# Mutating a nanobody against a DUF5655 domain protein

The target is a DUF5655 domain-containing protein from Bacteroidota, and the sequence used here may be a single domain of it. The site spans several strands and their adjoining loops, with a mixture of charged and hydrophobic side chains.

Target sequence: MKAPTDTKPLWVCPKCGRRFQRQRQAHSCNFFPLDKHFERKPVAELLYDKFETAVKRQVGSFKVESLKCCIHFVSSVTFAAVFALRDRIRVDFALNREIKSERLHKEAKLSAHRYLYLVEIKSDKDIDKELLQWIHEAAQPLTRKNE

Starting nanobody (VHH): QVQLQESGGGLVQAGGSLRLSCAASGRTISDYAMGWYRQAPGKEREFVATISWSGSTNYADSVKGRFTISRDNAKNTVYLQMNSLKPEDTAVYYCAAGDYGNTRERLVFEEDVAYWGQGTQVTVSS

Co-folded model of the target and the binder:
Amino acid sequence: MKAPTDTKPLWVCPKCGRRFQRQRQAHSCNFFPLDKHFERKPVAELLYDKFETAVKRQVGSFKVESLKCCIHFVSSVTFAAVFALRDRIRVDFALNREIKSERLHKEAKLSAHRYLYLVEIKSDKDIDKELLQWIHEAAQPLTRKNE
Amino acid sequence: QVQLQESGGGLVQAGGSLRLSCAASGRTISDYAMGWYRQAPGKEREFVATISWSGSTNYADSVKGRFTISRDNAKNTVYLQMNSLKPEDTAVYYCAAGDYGNTRERLVFEEDVAYWGQGTQVTVSS
């Protein structure tokens, strides 16, 4: 049993140019401006900029997709989502293994082998090697599954 | 823009059943994750159930085995069948919809919800 492979071409919406794994995938074509996420949230904007820069160093290039809910980091898959709050940002990511840490703000088991985690970033020191390693792991192509 | 309208709430005795409906308009829900959250007085809103575009479901532990989420794409509607109701199920129940497809988004985290309904009250008396 396999997840869709990286060799399968993404469908590109002819209206908005967004890329999806499934042909004609339903979505919002409406642009949500990235800077609107940070209105009256200068702390979150600073943390976001630092986080985005650190992730780019760790995983290489990726697309930033600004949605109504959130900001997605997208490579061959959406590997992280960022949520701006007044005094922090929150970041979610999925792994194919369980982790335990006091810094996990939320966690959920999505399936037998896939776990979703949410962490908070309240200062620069929360953007550390451990978090960036988790994000790097989440960004890896899903070319095989643990069952 | 998606608009979500819940119905089917009300007063029920413990042990009873209710079926909540969430009618969506403005967009076809067939390719979206949909879900239900609830908020009891004085508590934070909490996850109840989600259903992916492909029909995969997740439930909060507190409702597993008692609640069933389903979807009817032809009617653009999501349902929550609630059986064996308990007083602790008393809450305002909210329909939730994602903004993005099914690869990561199962709406188990409130942060991933793009659209909320207005809510419907469920009250379970002992």

Residues are numbered sequentially along each chain, not by an antibody convention. All structures and binding effects described here are computed, and none is an experimental measurement.

The starting nanobody meets the target mostly through CDR3, while CDR1 and CDR2 reach the target's loop around Arg22. Each trial mutates the template, meaning the best design so far, and its mutations are carried forward only if the variant ranks higher.

## Trial 1: arginine 104 to tyrosine and glutamate 111 to aspartate

Changing arginine 104 to tyrosine and glutamate 111 to aspartate, both in CDR3, is predicted to impair binding. Arg104 forms a salt bridge with target Asp92 and a hydrogen bond to the backbone of target Thr78, whereas tyrosine finds no lasting partner. Asp111, though shorter than glutamate, still reaches target Phe83, Arg90 and Lys106. Losing the arginine's contacts is a plausible cause, but the pose also shifts and neither mutation is tested alone.

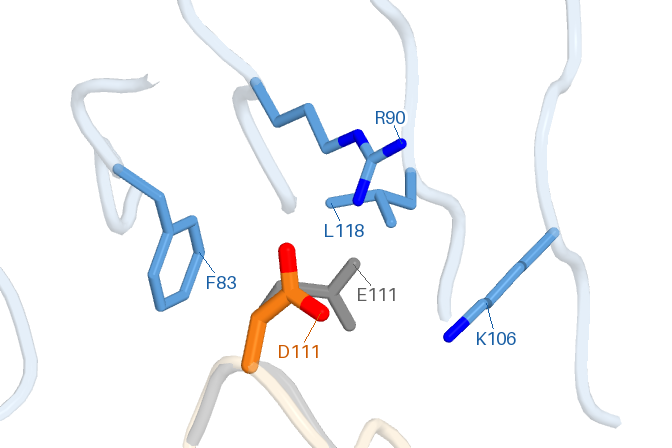
Glutamate 111 to aspartate, with the old side chain gray, the new one orange, and target Phe83, Arg90, Lys106 and Leu118 blue. These views use one predicted model apiece and draw its polar contacts as dashes; some don't hold up in repeat predictions, and the text doesn't count them.

## Trial 2: arginine 27 to asparagine

With arginine 27 changed to asparagine in CDR1, computed binding goes up, and this variant becomes the template. Either side chain only grazes target His27 and Ser28. Elsewhere, binder Asp31 loses its packing against target Ala26, and binder Tyr100 loses contact with target His72. These contacts do not explain the gain.

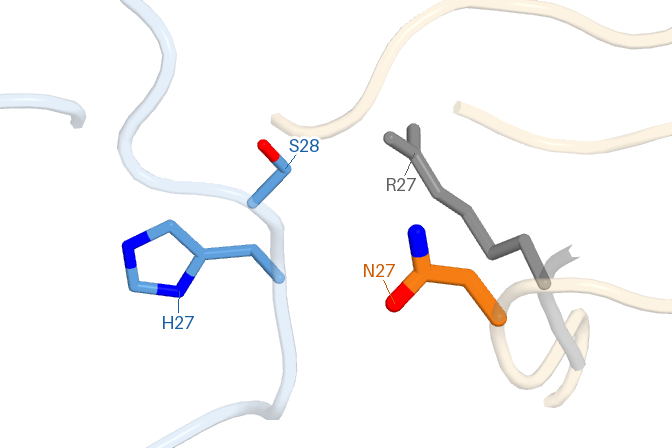
Arginine 27 to asparagine, beside target His27 and Ser28.

## Trial 3: phenylalanine 109 to tyrosine

Mutating phenylalanine 109 to tyrosine in CDR3 is predicted to impair binding severely. The template's ring lies across the target's strands, against Lys106 to Ala108 and Leu116 to Leu118. The variant cannot be placed reliably on the target, so its contacts are unknown. Tyrosine adds only a hydroxyl, which suggests that this patch lacks the room or the hydrogen-bonding partner to accommodate it.

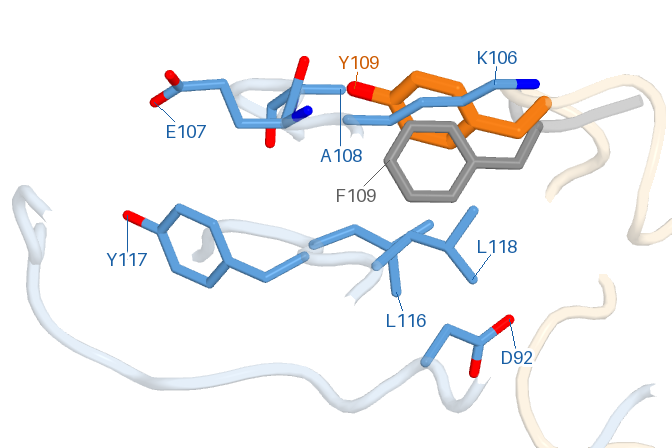
Phenylalanine 109 to tyrosine, laid onto the template's pose, with target Lys106, Ala108, Leu116 and Leu118.

## Trial 4: aspartate 99 to threonine

Computed binding goes down when aspartate 99 in CDR3 becomes threonine. Asp99 forms a salt bridge with target Arg18 and rests against target Leu67. Neutral threonine cannot form that ion pair and only brushes Leu67 and its neighbours. The missing charge probably outweighs the contacts that binder Asp31 and Phe109 gain elsewhere.

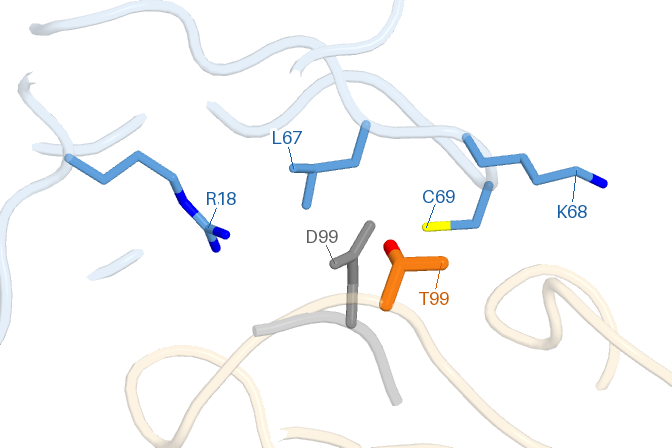
Aspartate 99 to threonine, with target Arg18, Leu67, Lys68 and Cys69.

## Trial 5: glycine 101 to alanine and phenylalanine 109 to isoleucine

Together, glycine 101 to alanine and phenylalanine 109 to isoleucine are predicted to impair binding. CDR3 position 101 makes only glancing contact near target Phe20 in either form. Ile109 touches target Asp92 and Leu116 but gives up the rest of the surface that the ring covers. A branched aliphatic group may be a poor substitute for a flat ring here, although alanine could also restrict the loop's backbone. The two effects cannot be separated.

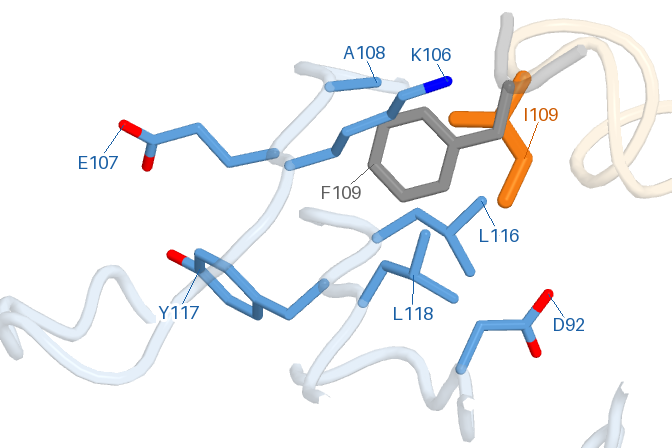
Phenylalanine 109 to isoleucine, with target Asp92, Lys106, Ala108, Leu116 and Leu118.

## Trial 6: aspartate 99 to glutamine

Changing aspartate 99 to glutamine sends computed binding sharply down. Gln99 keeps the contact with target Leu67 but loses the salbridge partner, target Arg18. As with threonine, the charge is gone, and the larger penalty may reflect the added difficulty of fitting a longer side chain.

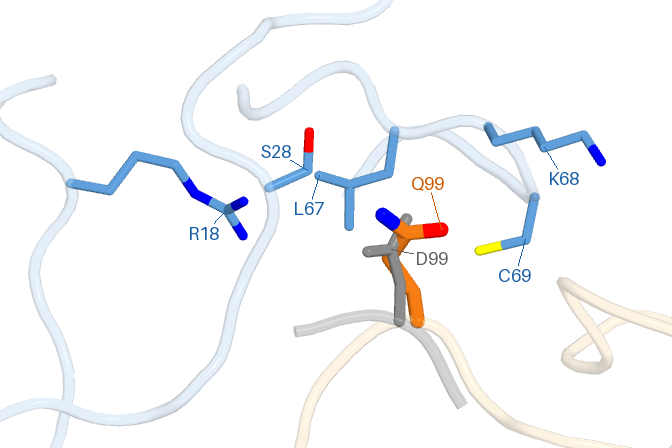
Aspartate 99 to glutamine, with target Arg18, Ser28 and Leu67 to Cys69.

## Trial 7: tryptophan 53 to valine and phenylalanine 109 to arginine

The combination of tryptophan 53 to valine and phenylalanine 109 to arginine is predicted to impair binding greatly. In the template, Trp53 of CDR2 lies against target Arg22, and Phe109 covers its patch on the strands. No dependable pose emerges for the variant. Placing a positive charge among leucines and beside target Lys106 is likely to be costly, but removing the tryptophan ring may contribute too.

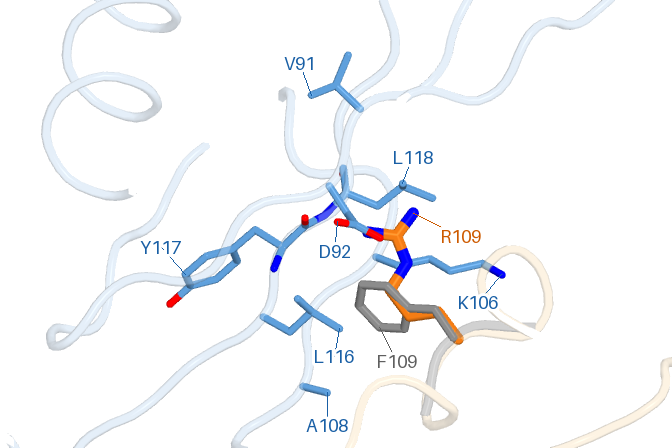
Phenylalanine 109 to arginine, laid onto the template's pose, with target Asp92, Lys106, Leu116 and Leu118.

## Trial 8: aspartate 31 to arginine

Mutating aspartate 31 to arginine in CDR1 leaves computed binding about the same, so the template keeps its aspartate. Asp31 pairs with target Arg22 and touches target Gln25, while arginine holds no stable contact. A modelled salt bridge can thus be dispensable, perhaps because water solvates the separated charges about as well.

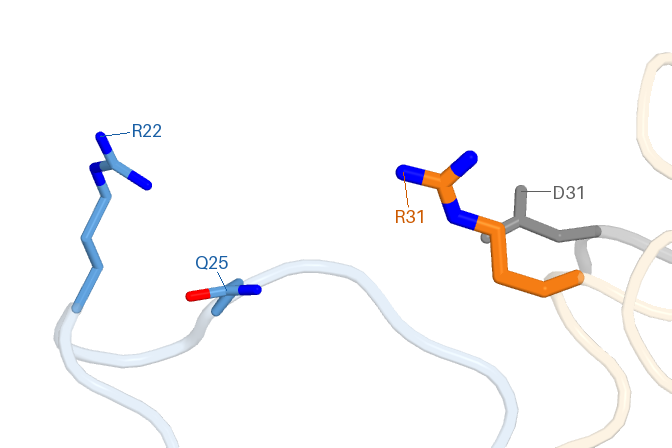
Aspartate 31 to arginine, near target Arg22 and Gln25.

## Trial 9: aspartate 99 to serine

The mutation of aspartate 99 to serine is predicted to impair binding. Ser99 still touches target Leu67, but the salt bridge to target Arg18 disappears. Small, branched and longer neutral side chains have now all fallen short, which points to the negative charge as the useful property.

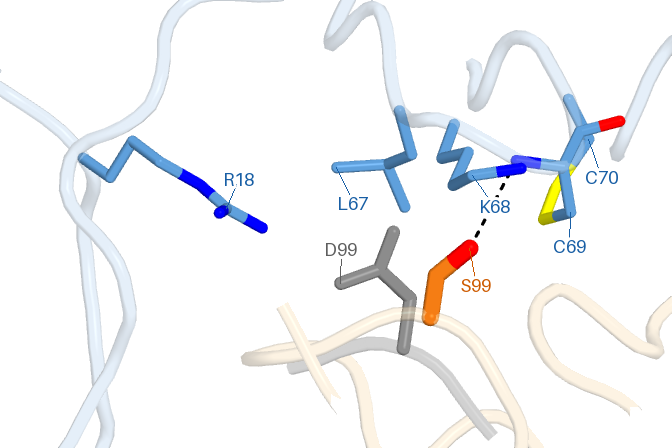
Aspartate 99 to serine, with target Arg18 and Leu67 to Cys70.

## Trial 10: tyrosine 32 to leucine

Computed binding hardly moves when tyrosine 32 in CDR1 becomes leucine. In the template, the ring only skims target Ala26 and His27, and leucine makes no persistent contact, so there seems to be little to lose. A hydrogen bond appears between binder Thr103 and target Thr78 without any net benefit.

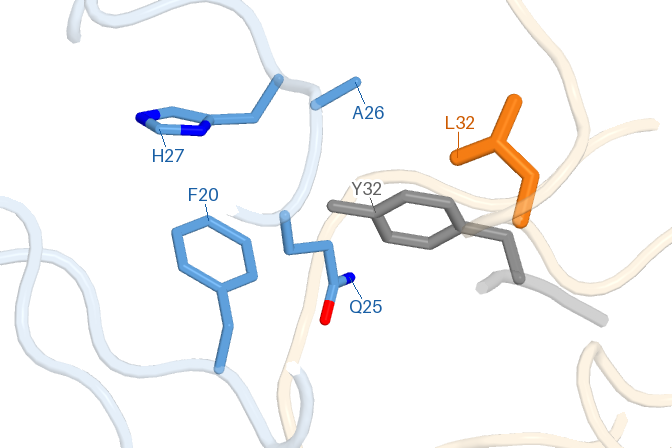
Tyrosine 32 to leucine, with target Phe20, Gln25, Ala26 and His27.

## Trial 11: tyrosine 32 to isoleucine

Changing tyrosine 32 to isoleucine is predicted to leave binding essentially unchanged. Like leucine, isoleucine gives up the ring's faint contact with target Ala26 and His27. The two results suggest that this template does not depend on an aromatic group here.

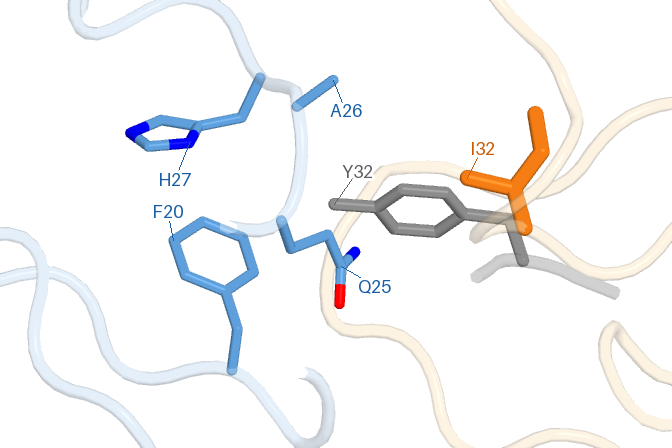
Tyrosine 32 to isoleucine, with target Phe20, Gln25, Ala26 and His27.

## Trial 12: glutamate 111 to alanine

With glutamate 111 changed to alanine, computed binding goes down steeply. Glu111 forms salt bridges with target Arg90 and Lys106 while lying against target Phe83 and Leu118. Alanine has neither the charge nor the reach for this, and the variant's placement is too uncertain to assign contacts. Since aspartate preserves the salt bridges in trial 1, an acid here appears to help anchor CDR3.

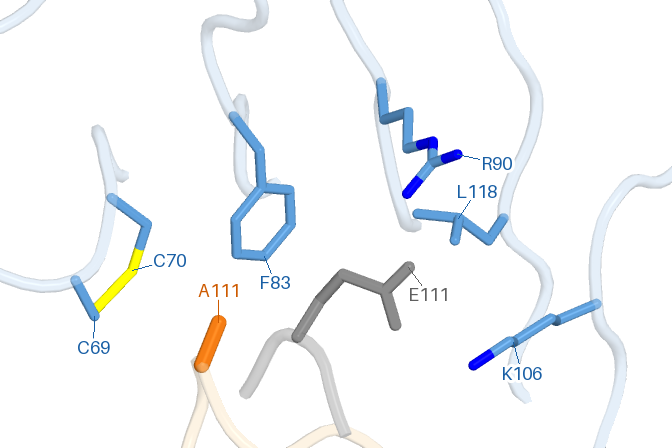
Glutamate 111 to alanine, with target Phe83, Arg90, Lys106 and Leu118.

## Trial 13: threonine 103 to glutamine

Mutating threonine 103 to glutamine in CDR3 has no clear effect on computed binding. Thr103 has no consistent partner, whereas the longer glutamine reaches target Thr78 and hydrogen-bonds to its backbone. The cost of ordering and desolvating a flexible side chain may cancel that gain. The template still differs from the start only by Asn27.

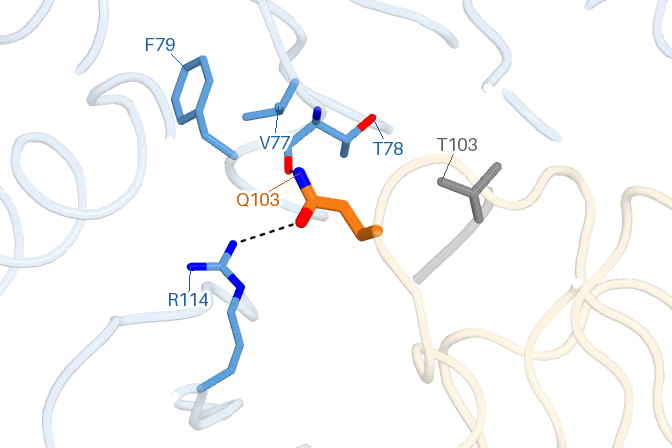
Threonine 103 to glutamine, with the template laid onto the new pose, near target Val77, Thr78, Phe79 and Arg114.

## Trial 14: tyrosine 100 to glutamate and aspartate 112 to asparagine

Changing tyrosine 100 to glutamate and aspartate 112 to asparagine is predicted to improve binding, and both CDR3 mutations enter the template. Tyr100 sits only loosely against the target. Glu100 forms a salt bridge with target Arg18, lies against His27 and Ser28, and makes hydrogen bonds involving backbone atoms with Gln25 and Ser28. Meanwhile, binder Asp112 holds a negative charge close to that of target Asp92, whereas neutral Asn112 hydrogen-bonds to Asp92 and touches target Phe83.

The pose shifts as well, bringing binder Glu105 against target Leu110 and into a salt bridge with target Arg114. One mutation plausibly adds attraction while the other relieves repulsion, but neither can be credited alone.

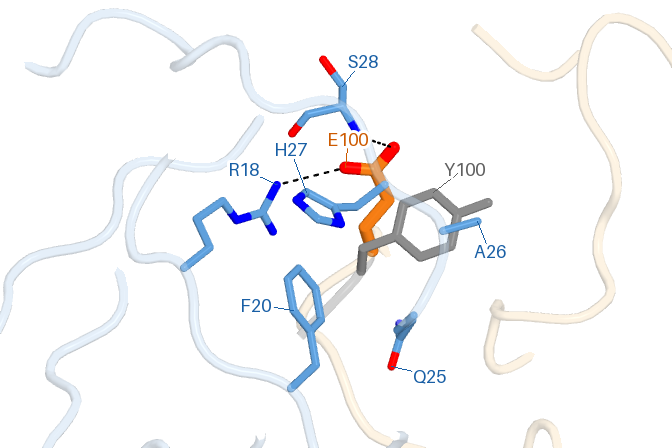
Tyrosine 100 to glutamate, with target Arg18, Phe20 and Gln25 to Ser28.

## Trial 15: aspartate 31 to threonine

Computed binding stays level when aspartate 31 becomes threonine. In the new template, Asp31 has a salt bridge to target Arg22, along with packing and hydrogen bonds at target Gln25 and Ala26. Threonine retains only a light touch on the latter two. As in trial 8, the aspartate seems to contribute less than its contacts suggest.

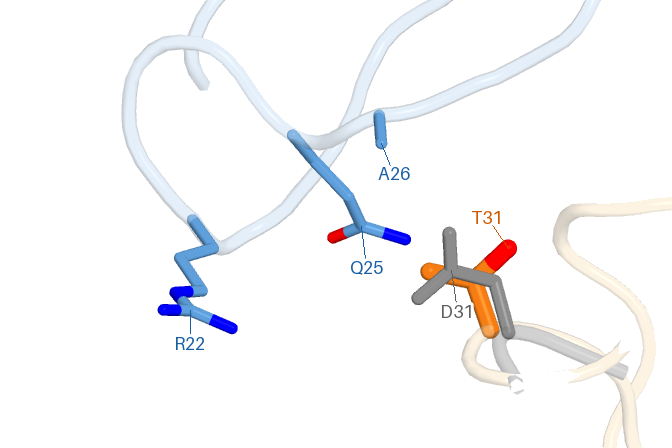
Aspartate 31 to threonine, with target Arg22, Gln25 and Ala26.

## Trial 16: glutamate 100 to aspartate

Shortening glutamate 100 to aspartate is predicted to improve binding, and the variant becomes the template. Asp100 keeps the salt bridge to target Arg18 and the contact with His27, and it trades Gln25 and Ser28 for Phe20. Its neighbours also engage: binder Asp99 hydrogen-bonds to the backbone of target Cys69, and binder Asn102 bonds to the backbone of target Arg19 while touching Phe20. The shorter acid probably lets this part of CDR3 settle closer to the target.

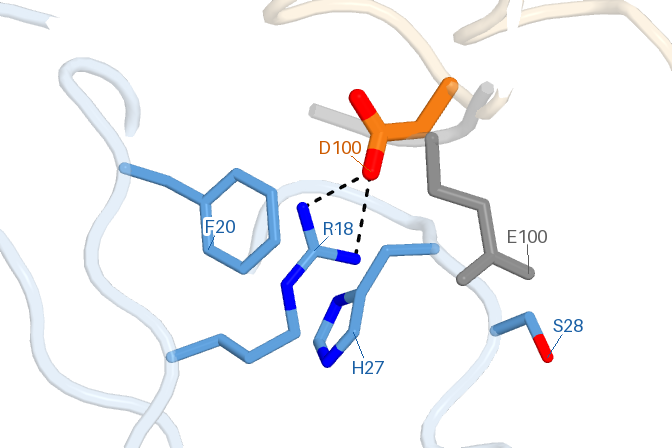
Glutamate 100 to aspartate, with target Arg18, Phe20, His27 and Ser28.

## Trial 17: asparagine 58 to threonine

On changing asparagine 58 to threonine in CDR2, computed binding goes down. Asn58 hydrogen-bonds to the backbone of target Leu110, which threonine scarcely reaches. Binder Asp99 also loses contacts with target Lys68 and Cys69, and binder Asp100 comes near the like charge of target Glu65. The lost hydrogen bond and these more distant changes may all contribute.

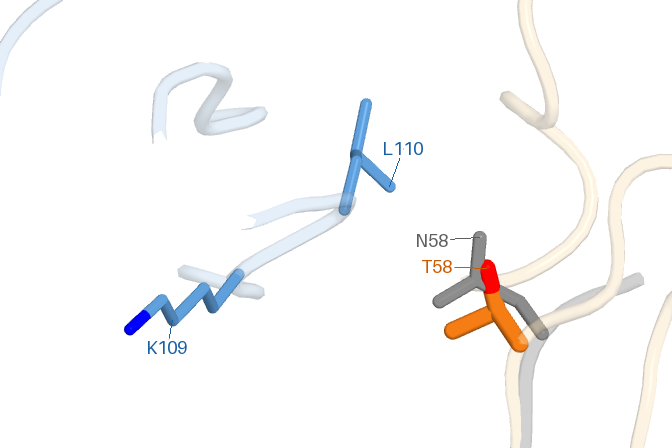
Asparagine 58 to threonine, beside target Lys109 and Leu110.

## The final design

The best design is the template from trial 16, which is predicted to bind far better than the start. Its net mutations are arginine 27 to asparagine, tyrosine 100 to aspartate and aspartate 112 to asparagine.

Final sequence: QVQLQESGGGLVQAGGSLRLSCAASGNTISDYAMGWYRQAPGKEREFVATISWSGSTNYADSVKGRFTISRDNAKNTVYLQMNSLKPEDTAVYYCAAGDDGNTRERLVFEENVAYWGQGTQVTVSS

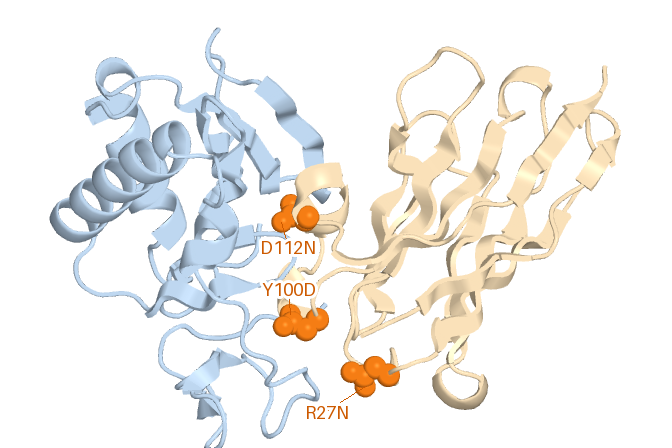
The final complex, with the target pale blue, the binder pale orange and the side chains that differ from the start as orange spheres.

## What this target wants from a binder

The predictions favor an interface carried by CDR3, with phenylalanine at binder position 109 on the patch around target Leu116 and Leu118, and glutamate at 111 pairing with target Arg90 and Lys106. Near target Arg18, they favor aspartates at both 99 and 100. In the final model, Asp100 holds that salt bridge, while Asp99 bonds to the backbone of target Lys68 and Cys69. Beside target Asp92, a neutral amide at 112 looks preferable to an acid, although that mutation is tested only in a pair.

Outside CDR3, the predictions favor asparagine at 58, which reaches the target's backbone, and at 27, for reasons the contacts do not reveal. Binder positions 31, 32 and 103 tolerate the substitutions tried without benefiting from them. The changes to avoid are neutral residues at 99, truncation of the acid at 111, and departures from phenylalanine at 109, where even an added hydroxyl carries a large predicted cost.